The starting design was a nanobody of 115 residues, set against a tyrosine-specific protein phosphatase domain-containing protein from Betaproteobacteria. Every structure described here was computed, and every statement about binding was inferred from those structures rather than measured.

Target sequence: MTSRLKAVIDELYRPAQRRKVFALSRAEAESLPRLPTTAVISITAPERPPANLDGFEHLLRLSFADVDHLGIELSARAREKVSKAFTVDQAEQVLSFVTGLPPGILSIVAHCEGGYSRSCAVAYVLNELYGYTVEFERLQNANPSVVKMLRKAAATHTKR

Starting nanobody sequence: EVQLVESGGGLVQTGDSLRLSCAASGSDFDIPPMAWFRQAPGKQRELVARVYLGGNTEYADFAKVRFTISRDTAKQTVYLQMSSLRPEDTAVYYCAVRVWFTLYWGQGTQVTVSS

The predicted pose of the binder on its target:
């Protein structure tokens, strides 16, 4: 167990004035204690099976490829992934899930396969929207298209 | 590239109110959190207030009761309503915005509170 993962686990037990969001890899998320105060947003690659997350009471599962599909130039491999990219409906599911969480939820864990792109984009936007505490230094590689789509969905969602 | 222009500072007396404004512009500018910071002579710059896109706000302890941050998203403008001003509020007030991982600052507007 890495020292960072141990520190994250300690933080899952610790109450704070503001909800926390952690971006983790699939393996890291699967190893977490199943706390009733922790909600999970699970992002899996379309070709992978669901992550082993039994026991979490608040769980959203999404499946989409790690592609910057709003980018100007796409490689042949990126073009193949666009049909499985993050959708408007998925962005709305994230926001509805988060805004529907009970006030007793201390932390949200977002995970993807590697924990550095898709999950980081979710954490980044949840900080922008709601001020949830994040590890900014770990979010540098957030998927730009996921960020843009979550922001766009939030503009519609928050106006109500 | 983001440009921030503050206005509304000035010289006031203890107990007065002021409203600061900060207009943001730029081609890459989208929906970021916006904030006010202040820096008194010889002190470090400190957060005054921040407003998040979802409407949540954050205030320093000294500002919680006397200051109100708000934003007009259509105009990309953030406001700081300051009430019951005290001499210790004398500082240069800076508008700030985070765009991705870069924090952009305005040039600042001076607020001076006389006794």
């Amino acid at each position: 167990m890495t020292s960072r993962l141990k520190a994250v686990i300690d933080e899952l037990y610790r109450p704070a004035q503001r909800r926390k969001v952690f971006a983790l890899s699939r393996a890291e998320a699967e190893s977490l204690p199943r706390l009733p105060t922790t909600a999970v947003i699970s992002i899996t690659a379309p070709e992978r099976p669901p992550a082993n997350l039994d026991g979490f009471e608040h769980l959203l599962r999404l499946s989409f490829a790690d592609v910057d599909h709003l980018g100007i130039e796409l490689s042949a491999r990126a073009r193949e992934k666009v049909s499985k990219a993050f959708t408007v409906d998925q962005a709305e599911q994230v926001l509805s899930f988060v805004t529907g969480l009970p006030p007793g939820i201390l932390s949200i864990v977002a995970h993807c396969e590697g924990g550095y792109s898709r999950s980081c984009a979710v954490a980044y936007v949840l900080n922008e929207l709601y001020g949830y505490t994040v590890e900014f230094e770990r979010l540098q590689n957030a998927n730009p298209s996921v960020v843009k789509m979550l922001r766009k969905a939030a503009a519609t969602h928050t106006k109500r | 590239e983001v440009q921030l222009v503050e206005s509304g500072g000035g010289l006031v007396q203890t107990g007065d109110s002021l409203r600061l404004s900060c207009a943001a512009s730029g081609s890459d500018f989208d929906i970021p959190p916006m904030a006010w910071f202040r820096q008194a002579p010889g002190k470090q710059r400190e957060l005054v207030a921040r407003v998040y896109l979802g409407g949540n706000t954050e205030y320093a302890d000294f500002a919680k009761v006397r200051f109100t941050i708000s934003r007009d998203t259509a105009k990309q403008t953030v406001y700081l309503q300051m009430s019951s001003l005290r001499p210790e509020d004398t500082a240069v007030y800076y508008c700030a915005v985070r765009v991705w991982f870069t924090l952009y600052w305005g040039q600042g507007t001076q607020v001076t509170v006389s006794s």

Residues are numbered sequentially along each chain, without an antibody numbering scheme. The nanobody's CDR2 lay along a helix end and the adjoining loop, spanning target E128 to G131. Binder Y52 rested on E128 and G131, while the backbones of L53 and G54 hydrogen-bonded to those of target E128 and L129. Binder N56 bonded to the backbone of target Y130, and E58 formed a salt bridge with target R18. From CDR1, P33 also touched E128.

CDR3 covered a largely hydrophobic patch. Its R98 lay against target F136, W100 met P144 and V147 and made a backbone hydrogen bond to Y124, and F101 contacted Y124, L139 and Q140. Each new design was built on the best one so far, the incumbent, and compared with it.

Modeling suggested that, upon G54->A, the binder gained affinity for the target. This CDR2 position kept its backbone hydrogen bond to target L129, and the new methyl group reached Y130. Alanine probably supplied a little nonpolar contact without disturbing the backbone pairing. This design became the incumbent.

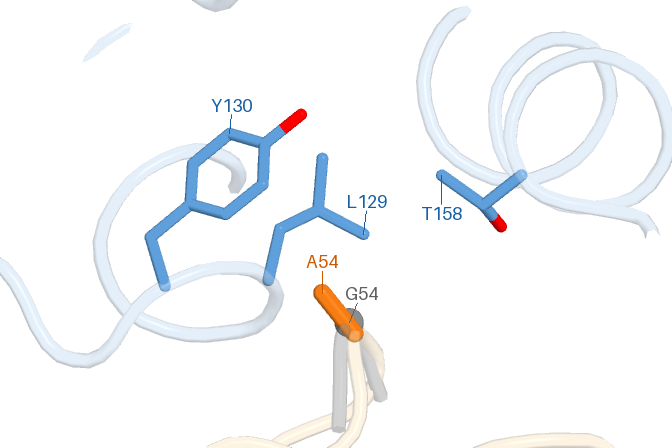
G54->A near target L129, Y130 and T158, with the old side chain in gray, the new one in orange and target residues in blue. Here and below, any dashes link polar atoms that lie close in one sampled model; only those that persist from model to model count as bonds in the text.

Predicted affinity after Y52->R was sharply reduced. The CDR2 tyrosine had been lying against target E128, Y130 and G131, and with arginine the complex could not be modeled reliably. A positive charge might seem suited to E128, but a flexible chain was evidently a poor replacement for a broad ring. Y52 was retained.

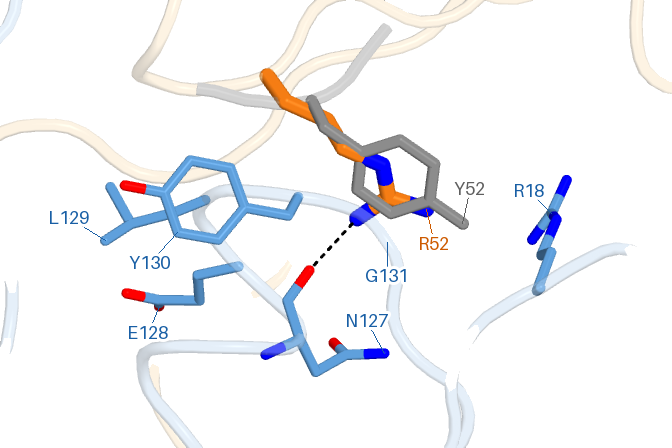
Y52->R beside target R18 and the stretch from N127 to G131.

The model suggested that A54->P left affinity far lower than before. No trustworthy binding arrangement emerged. Proline lacks an amide hydrogen and restricts the backbone, either of which could have upset the hydrogen bond that alanine made with target L129. The incumbent kept A54.

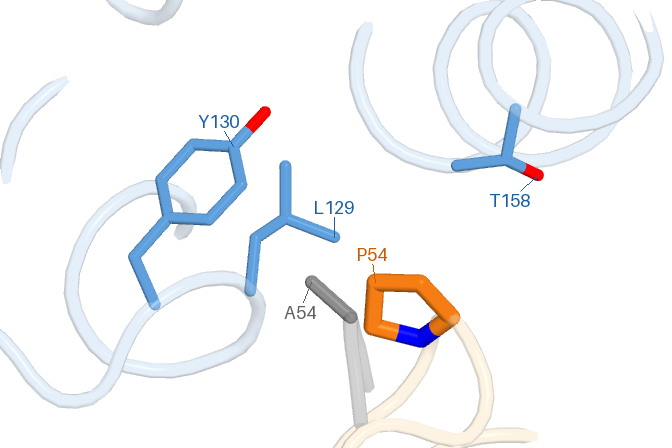
A54->P with target L129, Y130 and T158.

Binding after F101->P was predicted to be much weaker. The CDR3 phenylalanine had fitted against target Y124, L139 and Q140, whereas proline made no lasting contact. Binder W100 picked up packing against Y124, but L53 lost its packing against E128. Removing the aromatic ring and constraining the loop may both have contributed, and the substitution was discarded.

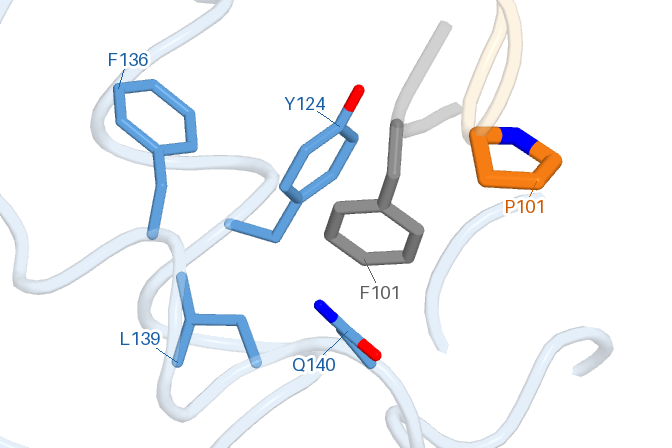
F101->P among target Y124, F136, L139 and Q140.

The R98->G mutant was expected to bind far less avidly than the incumbent. Arginine had reached from CDR3 to target F136, an aromatic surface that can suit both its aliphatic stem and its flat charged tip. Glycine offered nothing in its place, and binder L53 again lost its packing against target E128. R98 stayed.

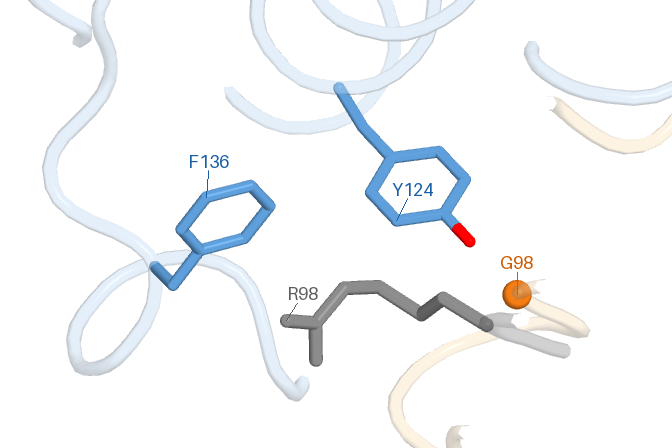
R98->G near target Y124 and F136.

For N56->S/R98->T, the computed effect on binding was unfavorable. In the incumbent, binder N56 simply rested against target Y130, and serine exchanged that contact for a hydrogen bond to the Y130 backbone. Threonine at 98 no longer engaged target F136, and the packing of L53 on E128 disappeared. Losing arginine was a plausible cause, given the glycine result, but the two effects could not be separated. Neither substitution was kept.

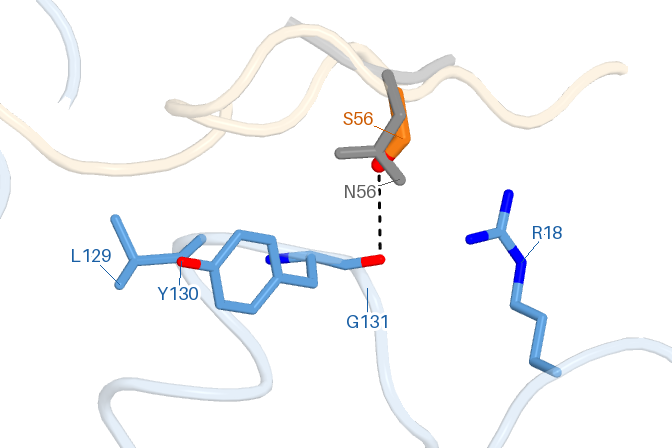
The N56->S substitution with target R18, L129, Y130 and G131.

Modeling suggested that, upon L53->R/N56->V, the binder gained affinity. Arginine preserved leucine's backbone bond to target E128 and its packing against E128 and L129. It added a salt bridge to E128 and contact with target R151, although this brought like charges close together. Valine gave Y130 a compact nonpolar neighbor. In CDR3, W100 gained packing against target Y124, and F101 against F136. Either substitution might have been responsible, and both passed into the new incumbent.

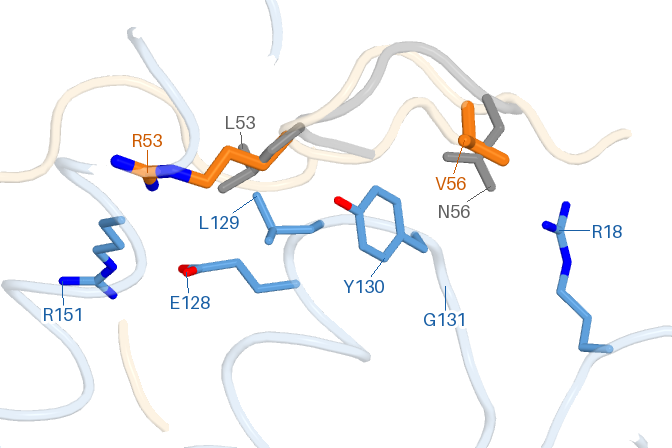
L53->R/N56->V with target R18, E128 to G131, and R151.

Predicted affinity after V56->W was greatly reduced. Valine had touched only target Y130, while tryptophan spread across R18, Y130 and G131. However, binder Y52 lost its contact with Y130, and binder R50 came close to the similarly charged target R18. The large ring probably disturbed its neighbors at a cost greater than its added surface could repay. V56 remained.

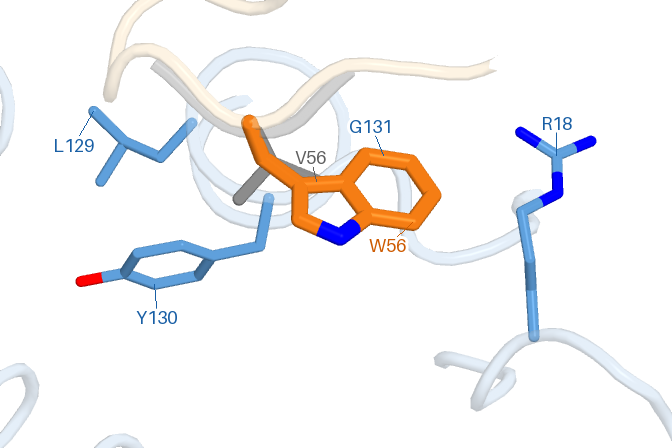
V56->W beside target R18, L129, Y130 and G131.

The model suggested that R53->M/W100->S left affinity lower than before. Methionine maintained the backbone bond and the packing against target E128, L129 and R151, but gave up both the salt bridge and the potential repulsion. Serine only grazed target Y124, where tryptophan had made a backbone hydrogen bond and covered Y124 and V147. The CDR3 change removed more packing, although its share of the decline was not isolated. The pair was rejected.

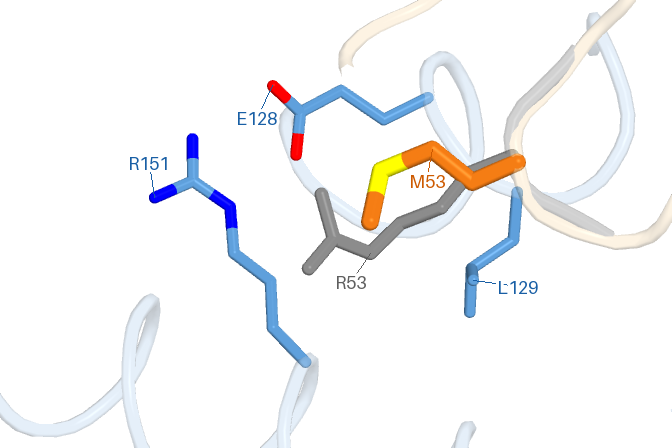
The R53->M substitution with target E128, L129 and R151.

Binding after L103->E was predicted to be stronger. Neither leucine nor glutamate at this CDR3 position made a persistent contact with the target, so the contacts did not explain the gain. An indirect effect on the loop or on overall charge was possible. The design became the incumbent.

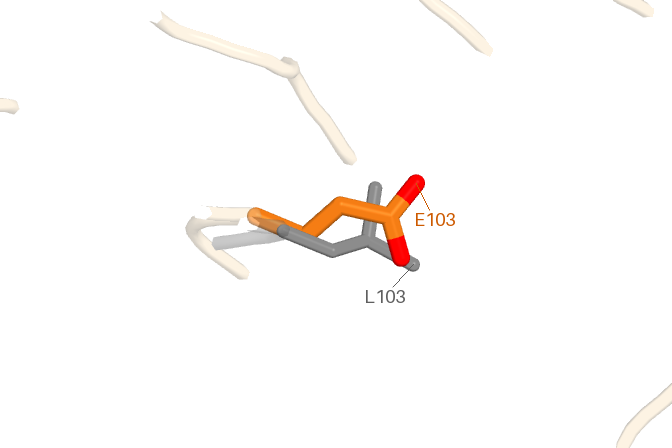
L103->E, with no target residue near enough to be drawn.

The F101->A mutant was expected to bind less avidly than the incumbent. Phenylalanine now lay against target Y124, F136, L139 and Q140, and alanine held on to none of them. Binder W100 found target A142, but R98 lost a hydrogen bond to target N127 that was present in the incumbent. Together with the proline result, this pointed to a need for the large hydrophobic side chain itself. F101 was kept.

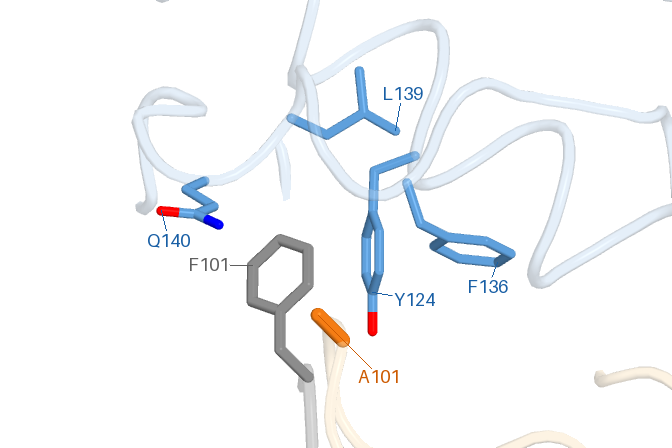
F101->A among target Y124, F136, L139 and Q140.

For Y52->L, the computed effect on binding was strongly unfavorable. Leucine still touched target Y130 and G131 but met L129 instead of E128. Nearby, binder A54 lost its backbone bond to L129 and its contact with Y130, and the bond from R98 to target N127 also disappeared. Since neither leucine nor arginine had replaced it successfully, the tyrosine ring probably helped to seat CDR2 as a whole. The incumbent stood.

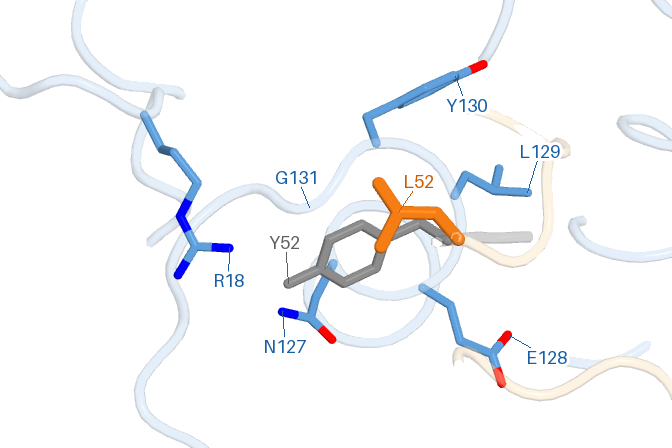
Y52->L beside target R18 and the stretch from N127 to G131.

Modeling suggested that, upon E58->W, the binder lost a great deal of affinity. This CDR2 glutamate, originally in a salt bridge with target R18, only brushed it in the incumbent, yet the tryptophan design had no dependable modeled placement. So faint a contact did not readily explain the loss, though added bulk or removal of negative charge near R18 may have mattered. E58 was retained.

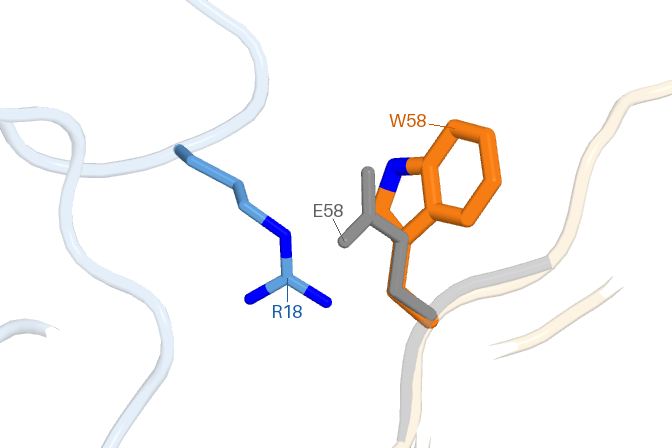
E58->W near target R18, with the variant laid onto the earlier design's pose.

Predicted affinity after R98->N was markedly reduced. Arginine had both hydrogen-bonded to target N127 and lain against F136, while asparagine sustained neither interaction. Its amide could form hydrogen bonds in principle, but the side chain was probably too short to reach. The substitution was dropped.

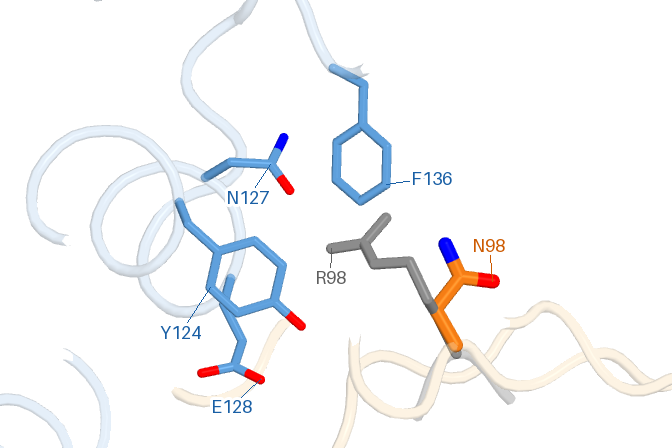
R98->N with target Y124, N127, E128 and F136.

The model suggested that A54->G left affinity lower than before. The backbone bond to target L129 survived, but alanine's packing against L129 and Y130 was lost, as was the bond between binder R98 and target N127. This reversal supported the value of the methyl group in a background that had since changed. A54 stayed.

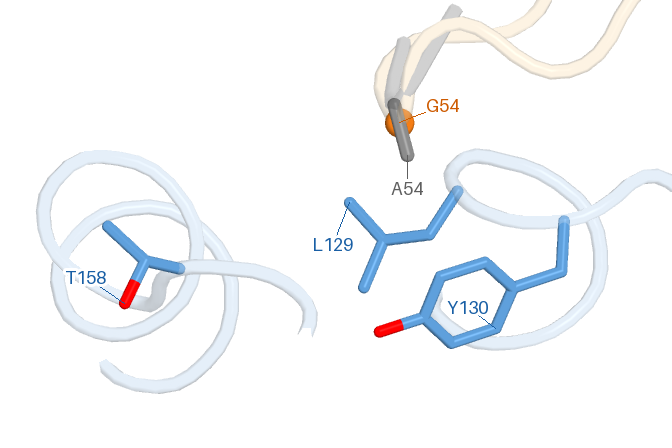
A54->G with target L129, Y130 and T158.

Binding after R98->Q was predicted to be weaker. Glutamine made only glancing contact with target F136 and did not reproduce the hydrogen bond to N127. Like glycine, threonine and asparagine, it lacked arginine's length and charge, and these designs did not distinguish which property mattered more. The incumbent was unchanged.

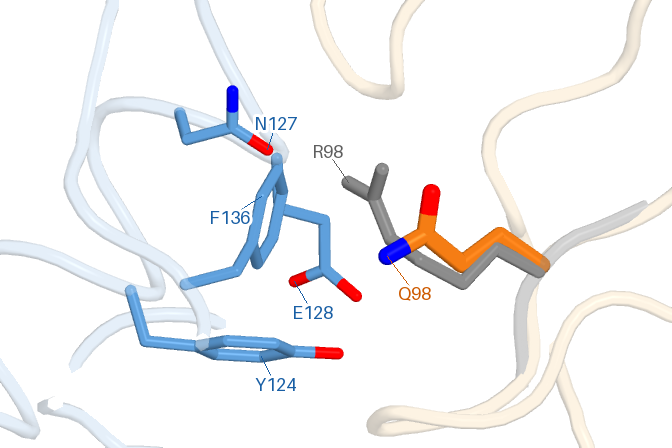
R98->Q with target Y124, N127, E128 and F136.

The best design overall therefore carried L53->R/G54->A/N56->V/L103->E. Its predicted binding was far better than that of the starting nanobody, and its interface was modeled with confidence.

Final nanobody sequence: EVQLVESGGGLVQTGDSLRLSCAASGSDFDIPPMAWFRQAPGKQRELVARVYRAGVTEYADFAKVRFTISRDTAKQTVYLQMSSLRPEDTAVYYCAVRVWFTEYWGQGTQVTVSS

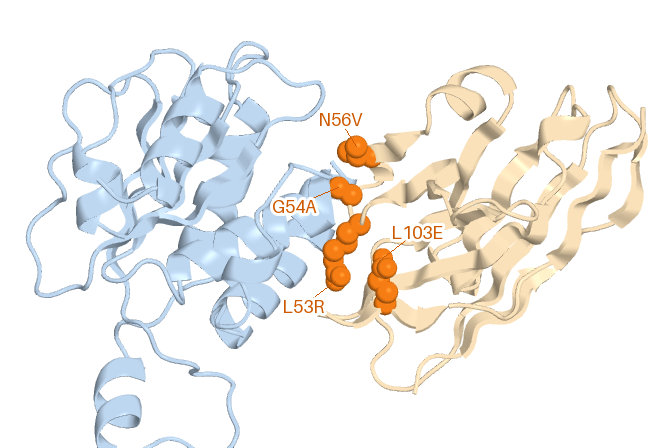
The whole final complex, with the target in pale blue, the binder in pale orange and side chains that differ from the start as orange spheres.

Against this target, the predictions favored a CDR2 that fitted closely along E128 to G131, with backbone hydrogen bonds from binder positions 53 and 54. Tyrosine was preferred at 52, and alanine's small nonpolar side chain at 54. Arginine at 53 and a compact valine at 56 were favored as a pair, although the salt bridge from R53 to target E128 was absent from the final model and should not be assumed to explain the gain.

In CDR3, the predictions favored a long, charged arginine at 98 to reach target N127 and F136, and a large aromatic at 101 to cover Y124, F136, L139 and Q140. Tryptophan at 100 lay against target Y124, P144 and V147, but was replaced only alongside another substitution, so the case for it was less direct. Glutamate at 103 was favored without any evident contact. The changes to avoid, on these predictions, were proline at 54 or 101, loss of the ring at 52 or 101, a shorter side chain at 98, glycine at 54, and the bulk of tryptophan at 56 or 58 near target R18.